Mutating a minibinder against an archaeal HTH arsR-type domain

The target was an HTH arsR-type domain-containing protein from Archaea: MNGQVEDVNTKRAYMYDVEAVKVFSLMYNLFGPSIEMKVIRALCVKGSCSLRGLAKSVDIHHTNLAKYIARMSELGIIEWEQVGRTKVIRISSEYAFLKRLFTR

The starting binder was: SKEERRAILETFFEQIEYIIEQEEEFEEEDLEEIEEIGEEIAEEAGGDEQVEIAVNLLRLVRENFSIKEAKHLFKLFIFFFLNQ

The predicted pose of the binder on its target:
């Protein structure tokens, strides 16, 4: 097909851990969906988001989302940085490993 | 019952929270203690499906993540459970 069989296999080995992906499925079954889970998923998939972009992704008003972001930041789950006039939000380095749970 | 299941899981996650809040670094011994608690809770629950899911989640975390990663995941589980 294409000559990148080695790259595809390598990408699957690094991006897919079948058992680790199941962790998020079990979390959904046990805890149910929440705004915080949607935020984590969005940031893990996209890398970073503005506050308004994240609010659109999780389908709530940005003013309401700001309360969640403040709490999650206080707990060290996420962090933000001012880039010009925009607040950019991302998963904290200590939780960056969570991206393994959401890679396709 | 749902009320009994919730009480069992609440006790479980509160015990995990206590272990994690120690100032010492989270280590293999702590993970072993958490698993022992999980086994006790599973026996007490008598085959409750949600309790079994919780125990399976712990096993997958231990098998697939480092000690530091497991600590952070447990913090998330506690956060999600107690805020739900």
């Amino acid at each position: 097909m294409n000559g990148q069989v080695e790259d595809v296999n390598t990408k699957r080995a690094y991006m897919y851990d079948v058992e680790a992906v199941k962790v998020f499925s079990l979390m959904y079954n046990l805890f149910g969906p929440s705004i915080e889970m949607k935020v984590i998923r969005a940031l893990c998939v996209k890398g970073s988001c503005s506050l308004r972009g994240l609010a659109k992704s999780v389908d709530i008003h940005h003013t309401n989302l700001a309360k969640y972001i403040a709490r999650m930041s206080e707990l060290g789950i996420i962090e933000w940085e001012q880039v010009g006039r925009t607040k950019v939000i991302r998963i904290s380095s200590e939780y960056a490993f969570l991206k393994r749970l959401f890679t396709r | 019952s749902k009320e009994e299941r919730r009480a069992i899981l609440e006790t479980f996650f509160e015990q995990i929270e206590y272990i994690i809040e120690q100032e010492e670094e989270f280590e293999e011994e702590d993970l072993e203690e958490i698993e022992e608690i999980g086994e006790e809770i599973a026996e007490e629950a008598g085959g409750d499906e949600q309790v079994e899911i919780a125990v399976n989640l712990l096993r997958l975390v231990r098998e697939n993540f480092s000690i530091k990663e497991a600590k952070h995941l447990f913090k998330l589980f506690i956060f999600f459970f107690l805020n739900q």

All structures and binding effects here were computed, not measured, and may be mistaken.

Compared with the starting design, the N56E/F80L mutant was predicted to be the stronger binder. On binder helix 3, N56 had only grazed the target's L26, whereas the longer glutamate packed against it. On helix 4, leucine kept F80's contacts with the target's F31 and M37 but gave up M27 and E36. Either mutation could have supplied the gain, and the pair became the parent.

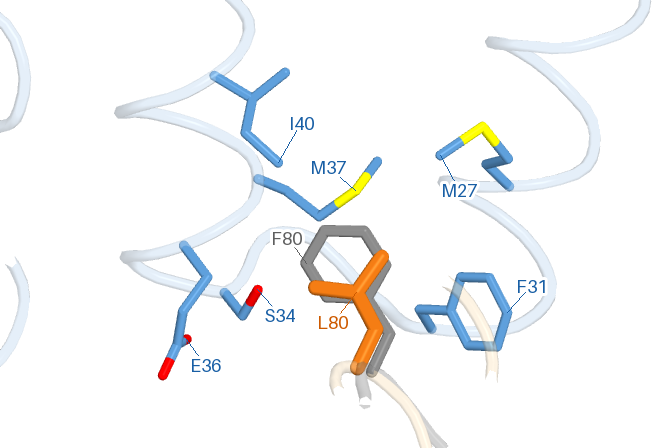
F80L near target M27, F31, E36 and M37, with the old side chain gray, the new one orange and target residues blue. The close-ups each come from a single predicted structure, whose polar contacts are dashed; only those that persist from model to model count as bonds in the text.

With H72N in helix 4, the predicted verdict on binding was no real change. Asparagine, like histidine, lay against the target's Y95 and F97, and it replaced packing on E94 with a hydrogen bond to that residue's backbone. The trade seemed even, and the parent stayed.

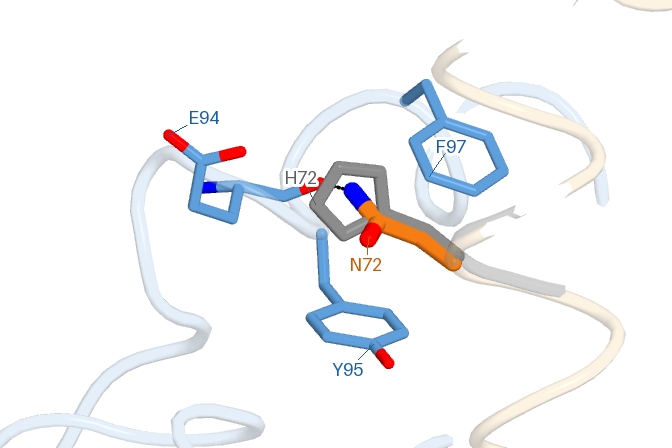
H72N with target E94, Y95 and F97.

The computed outlook for F65Y, in the loop between helices 3 and 4, was negative. Tyrosine still touched the target's F97 but exchanged L101 for R100, while the binder's I53 lost the target's N29. These shifts did not clearly explain the drop.

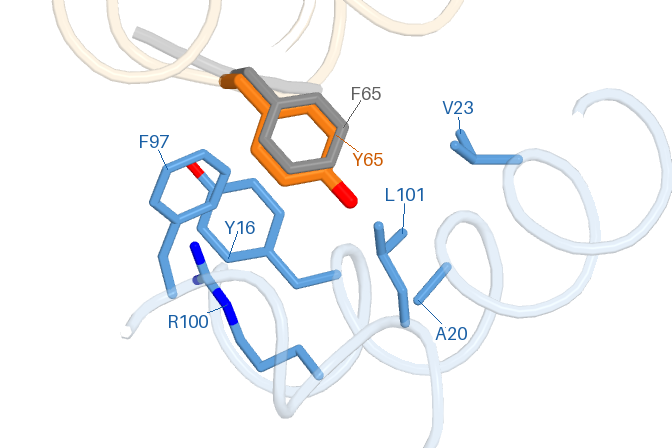
F65Y near target F97, R100 and L101.

Applying F79I/N83S to helix 4 left predicted binding flat. Isoleucine held on to the target's L75 and I77 but no longer reached E36, R71 or M72, and position 83 hardly met the target either way. The smaller footprint had no evident net cost, but the pair was not kept.

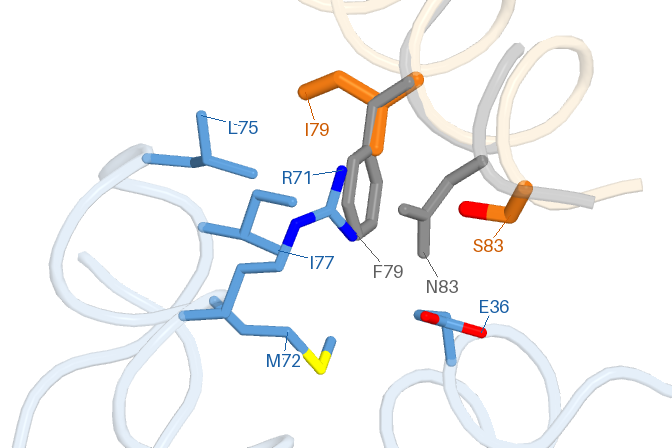
F79I/N83S with target E36, R71, M72, L75 and I77.

The F77I mutant, built from the same parent, was modelled as the weaker binder. Both side chains packed from helix 4 onto the target's M27 and F31, so the contacts alone gave no reason. A flat ring may cover that surface better than a branched chain.

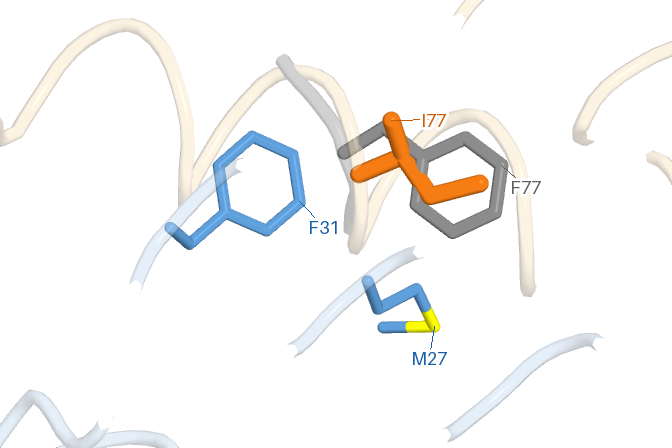
F77I with target M27 and F31.

The model said N64I, at the end of helix 3, left binding about as it was. Isoleucine rested on the target's E19 as asparagine had, and made a backbone hydrogen bond to R100. The binder's E56 gained a salt bridge to the target's K22, but its E63 came near the like-charged E19, perhaps offsetting that. The parent was unchanged.

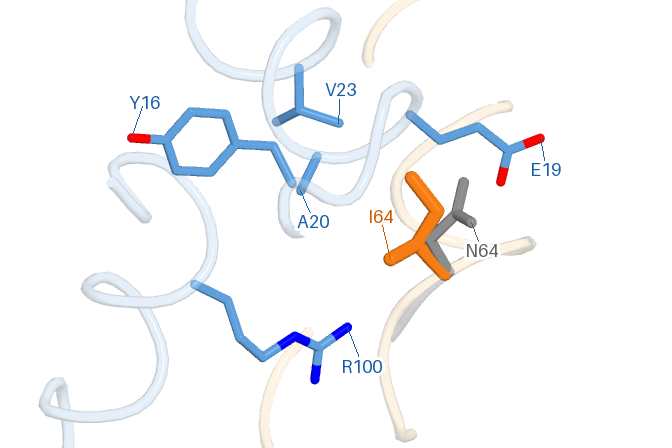
N64I near target E19 and R100.

Against the parent, L73F was predicted to bind more strongly. From helix 4, leucine had reached only the target's F97, while phenylalanine also met V23, L98 and L101. The ring probably filled hydrophobic space that leucine had left open. This mutant became the parent.

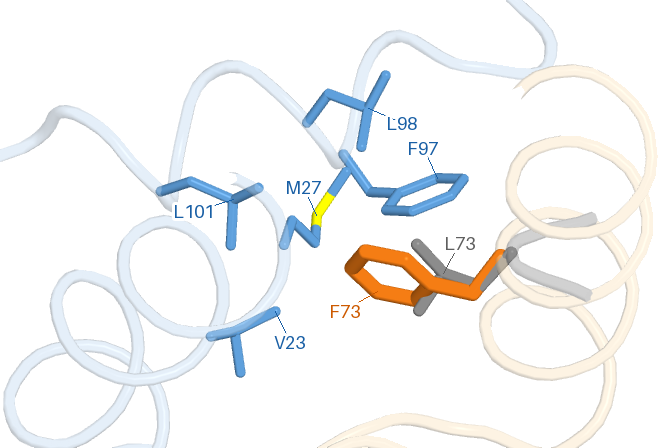
L73F among target V23, F97, L98 and L101.

For I53K/F65Y, the computed verdict was steady binding. On helix 3, lysine kept isoleucine's packing on the target's L26 and N29 and added a hydrogen bond to N29. F65 now only brushed the target, whereas tyrosine leaned on R100. The extra contacts brought no clear benefit, so the pair was set aside.

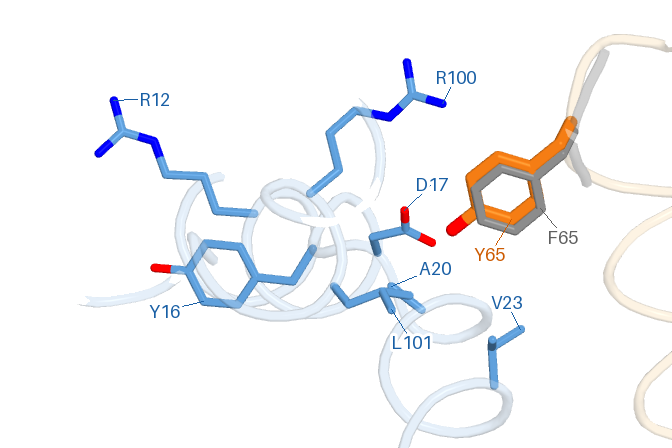
F65Y near target V23, R100 and L101.

The predicted outlook for L57I/E63F/H72N/F77Y was neutral. On helix 3, I57 lost the target's V23, and F63 found Y16 where glutamate had made no stable contact. N72 again bonded to the target's E94 backbone, and Y77 shifted from M27 to L30 while keeping F31. Gains and losses may have cancelled, and the parent remained.

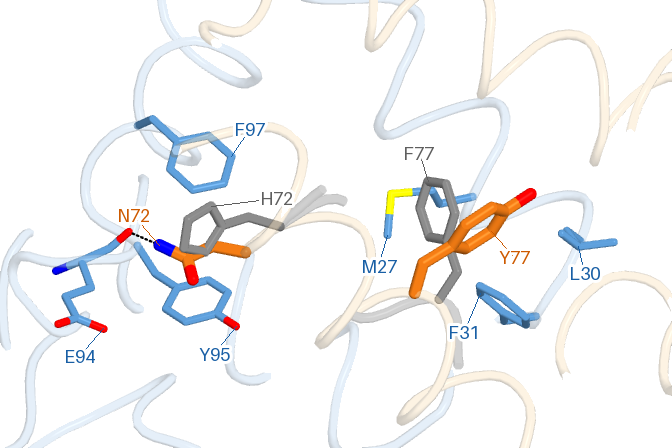
H72N and F77Y with target M27, L30, F31, E94, Y95 and F97.

With F73W applied, predicted binding went down. Tryptophan kept all of phenylalanine's partners and added the target's M27. Touching more did not mean fitting better, and the larger ring was plausibly too bulky for the space.

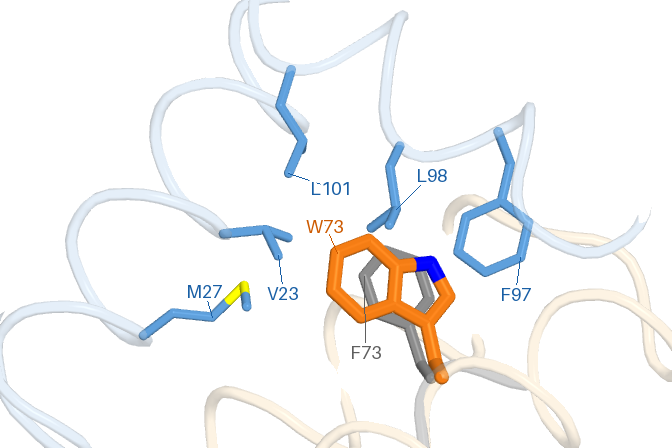
F73W among target V23, M27, F97, L98 and L101.

The L76F/F77L mutant was modelled as a far weaker binder than the parent. On helix 4, L76 had nestled against the target's I40, I77 and L98, and phenylalanine lost I77 while picking up M27 and Y95. L77 kept the target's M27 and F31 but lacked a ring. Crowding at 76, poorer coverage at 77, or both could have been responsible.

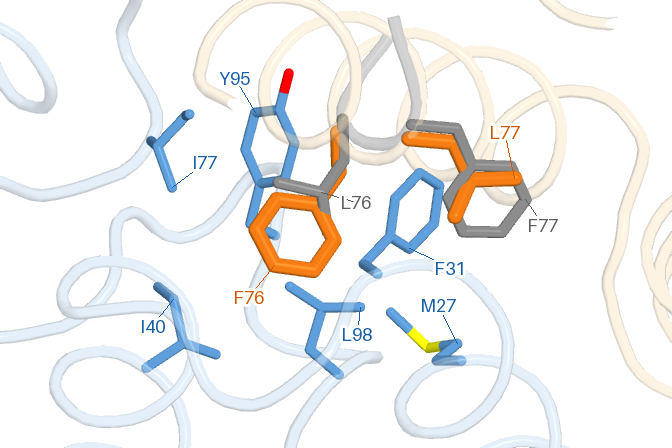
L76F/F77L with target M27, F31, I40, I77, Y95 and L98.

According to the model, E69W on helix 4 weakened the interface. Tryptophan lay on the target's F97 as glutamate had, but the binder's F73 lost the target's V23 and L98. The mutation also removed an acid that had formed a salt bridge with the target's R100 in the starting design, so both bulk and charge may have mattered.

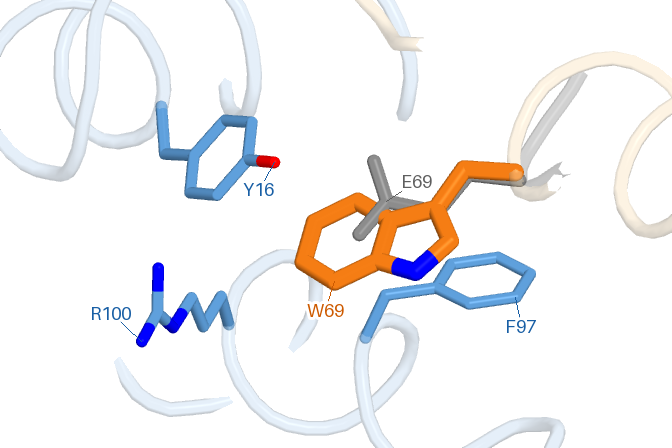
E69W near target F97 and R100.

Relative to the parent, L60Y/E69W was predicted to bind far more weakly. L60 had packed from helix 3 onto the target's K22 and V23, but the mutant could not be placed reliably, leaving its contacts unknown. Since E69W alone had cost less, tyrosine at 60 probably added to the damage.

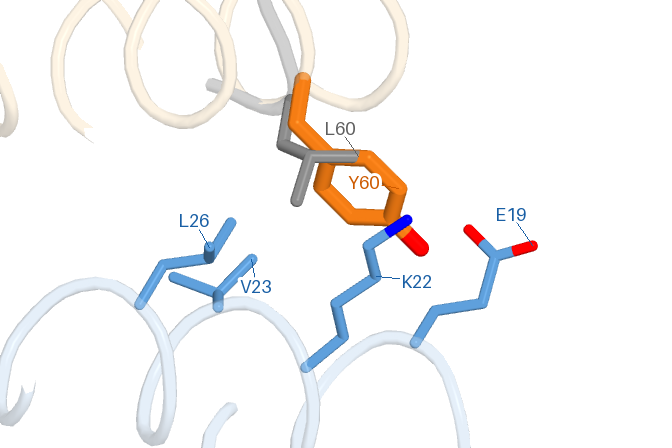
L60Y near target E19, K22, V23 and L26.

For E69R, the predicted verdict was much worse binding. Arginine still packed on the target's F97, but it put a positive charge near R100. Repulsion was a likely cause and, together with E69W, suggested that this position favored an acid.

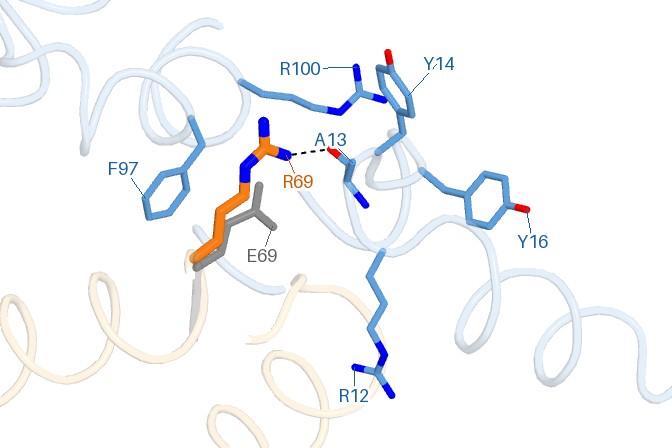
E69R near target F97 and R100.

The computed outlook for L76Q was strongly negative. Leucine had sat among the target's hydrophobic I40, I77 and L98, and with glutamine no dependable binding pose emerged. Burying a polar amide in such a patch would be expected to be costly.

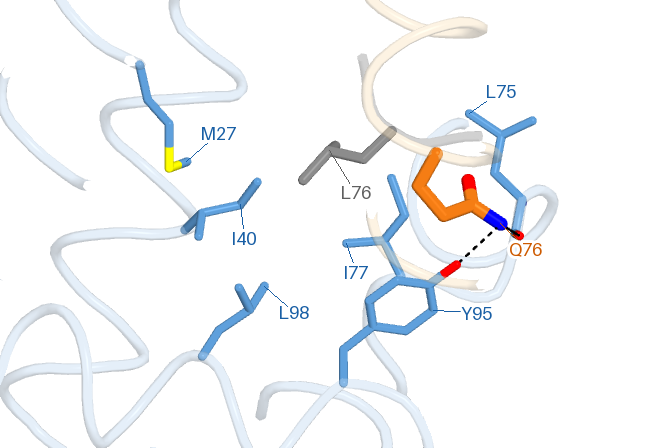
L76Q near target I40, I77 and L98.

When I53K/F65Y/H72N/N83S was applied, predicted binding went up. K53 hydrogen-bonded to the target's N29 and extended its packing to L30, Y65 lay on F97 and R100, and N72 bonded to the E94 backbone. S83 stayed at the margin, while the binder's L57 gained the target's L30 and F31. Each mutation had appeared before without an improvement, so none could claim the credit alone. All four went into the new parent.

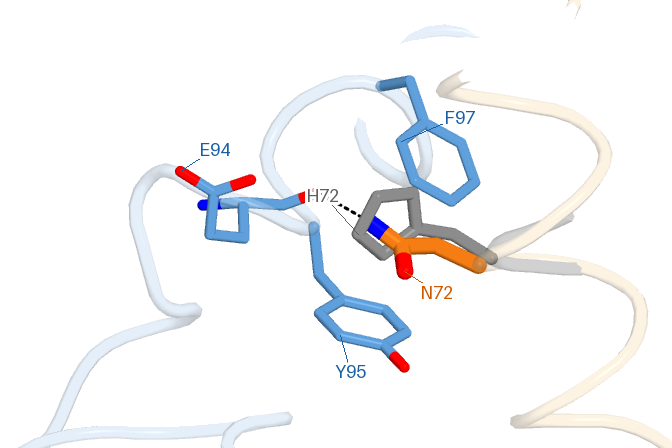
H72N beside target E94, Y95 and F97.

Built from that parent, E56N/Y65F/F73L/I78V was modelled as the weaker binder. N56 again only skimmed the target's L26, F65 lost R100, and L73 retreated to F97 alone. Position 78 on helix 4 made no lasting contact either way. The loss fitted the earlier gain from L73F, though this mutant could not separate the causes.

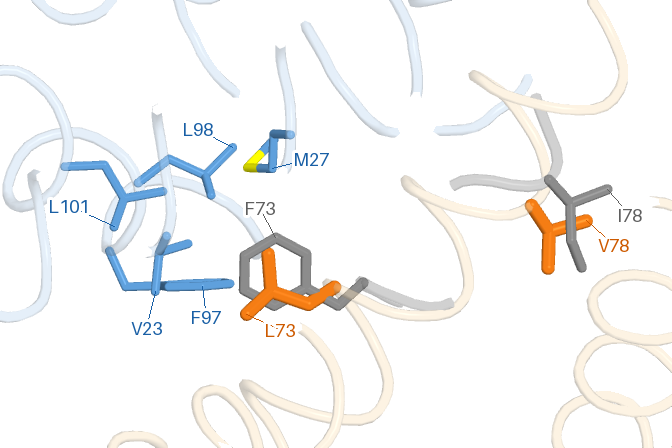
F73L and I78V with target V23, M27, F97, L98 and L101.

The model said L57I/E69N/F79V/L80F greatly weakened binding, and it found no trustworthy pose. In the parent, L57 had spanned the target's V23, L26, M27, L30 and F31, E69 had paired with R100, F79 had covered the surface around L75, and L80 had met F31 and M37. Losing the acid was one plausible cause among several.

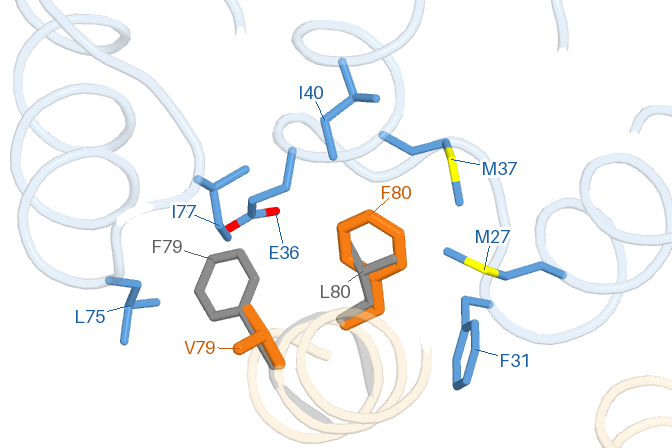
L80F and F79V near target F31, E36, M37, L75 and I77.

The best design carried I53K/N56E/F65Y/H72N/L73F/F80L/N83S. It had a confidently modelled interface and was predicted to bind far better than the start: SKEERRAILETFFEQIEYIIEQEEEFEEEDLEEIEEIGEEIAEEAGGDEQVEKAVELLRLVRENYSIKEAKNFFKLFIFLFLSQ

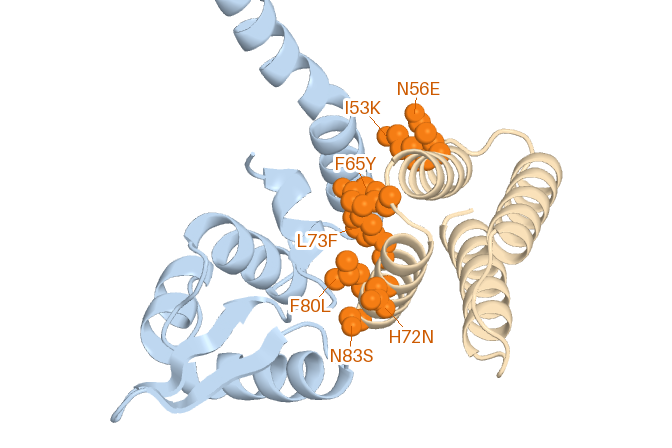
The final complex, with the target pale blue, the binder pale orange and side chains that differ from the start as orange spheres.

For this target, the predictions favored a hydrophobic face of well-matched side chains on binder helices 3 and 4. Position 73 did best with phenylalanine against the target's F97, L98 and L101, with leucine apparently too small and tryptophan too large. Position 76 favored leucine against the target's I40, I77 and L98, and position 77 an aromatic ring against F31. Leucines at 57, 60 and 80 completed the face, although none was tested alone.

Around that core, the predictions favored glutamate at 69 near the target's R100. The binder's E56 was helpful in company with L80, as were K53, Y65, N72 and S83 as a set, while positions 64 and 79 seemed more forgiving. The predictions argued against a polar side chain at 76, a positive charge or tryptophan at 69, tryptophan at 73, isoleucine at 77, and probably extra bulk at 60 and 76.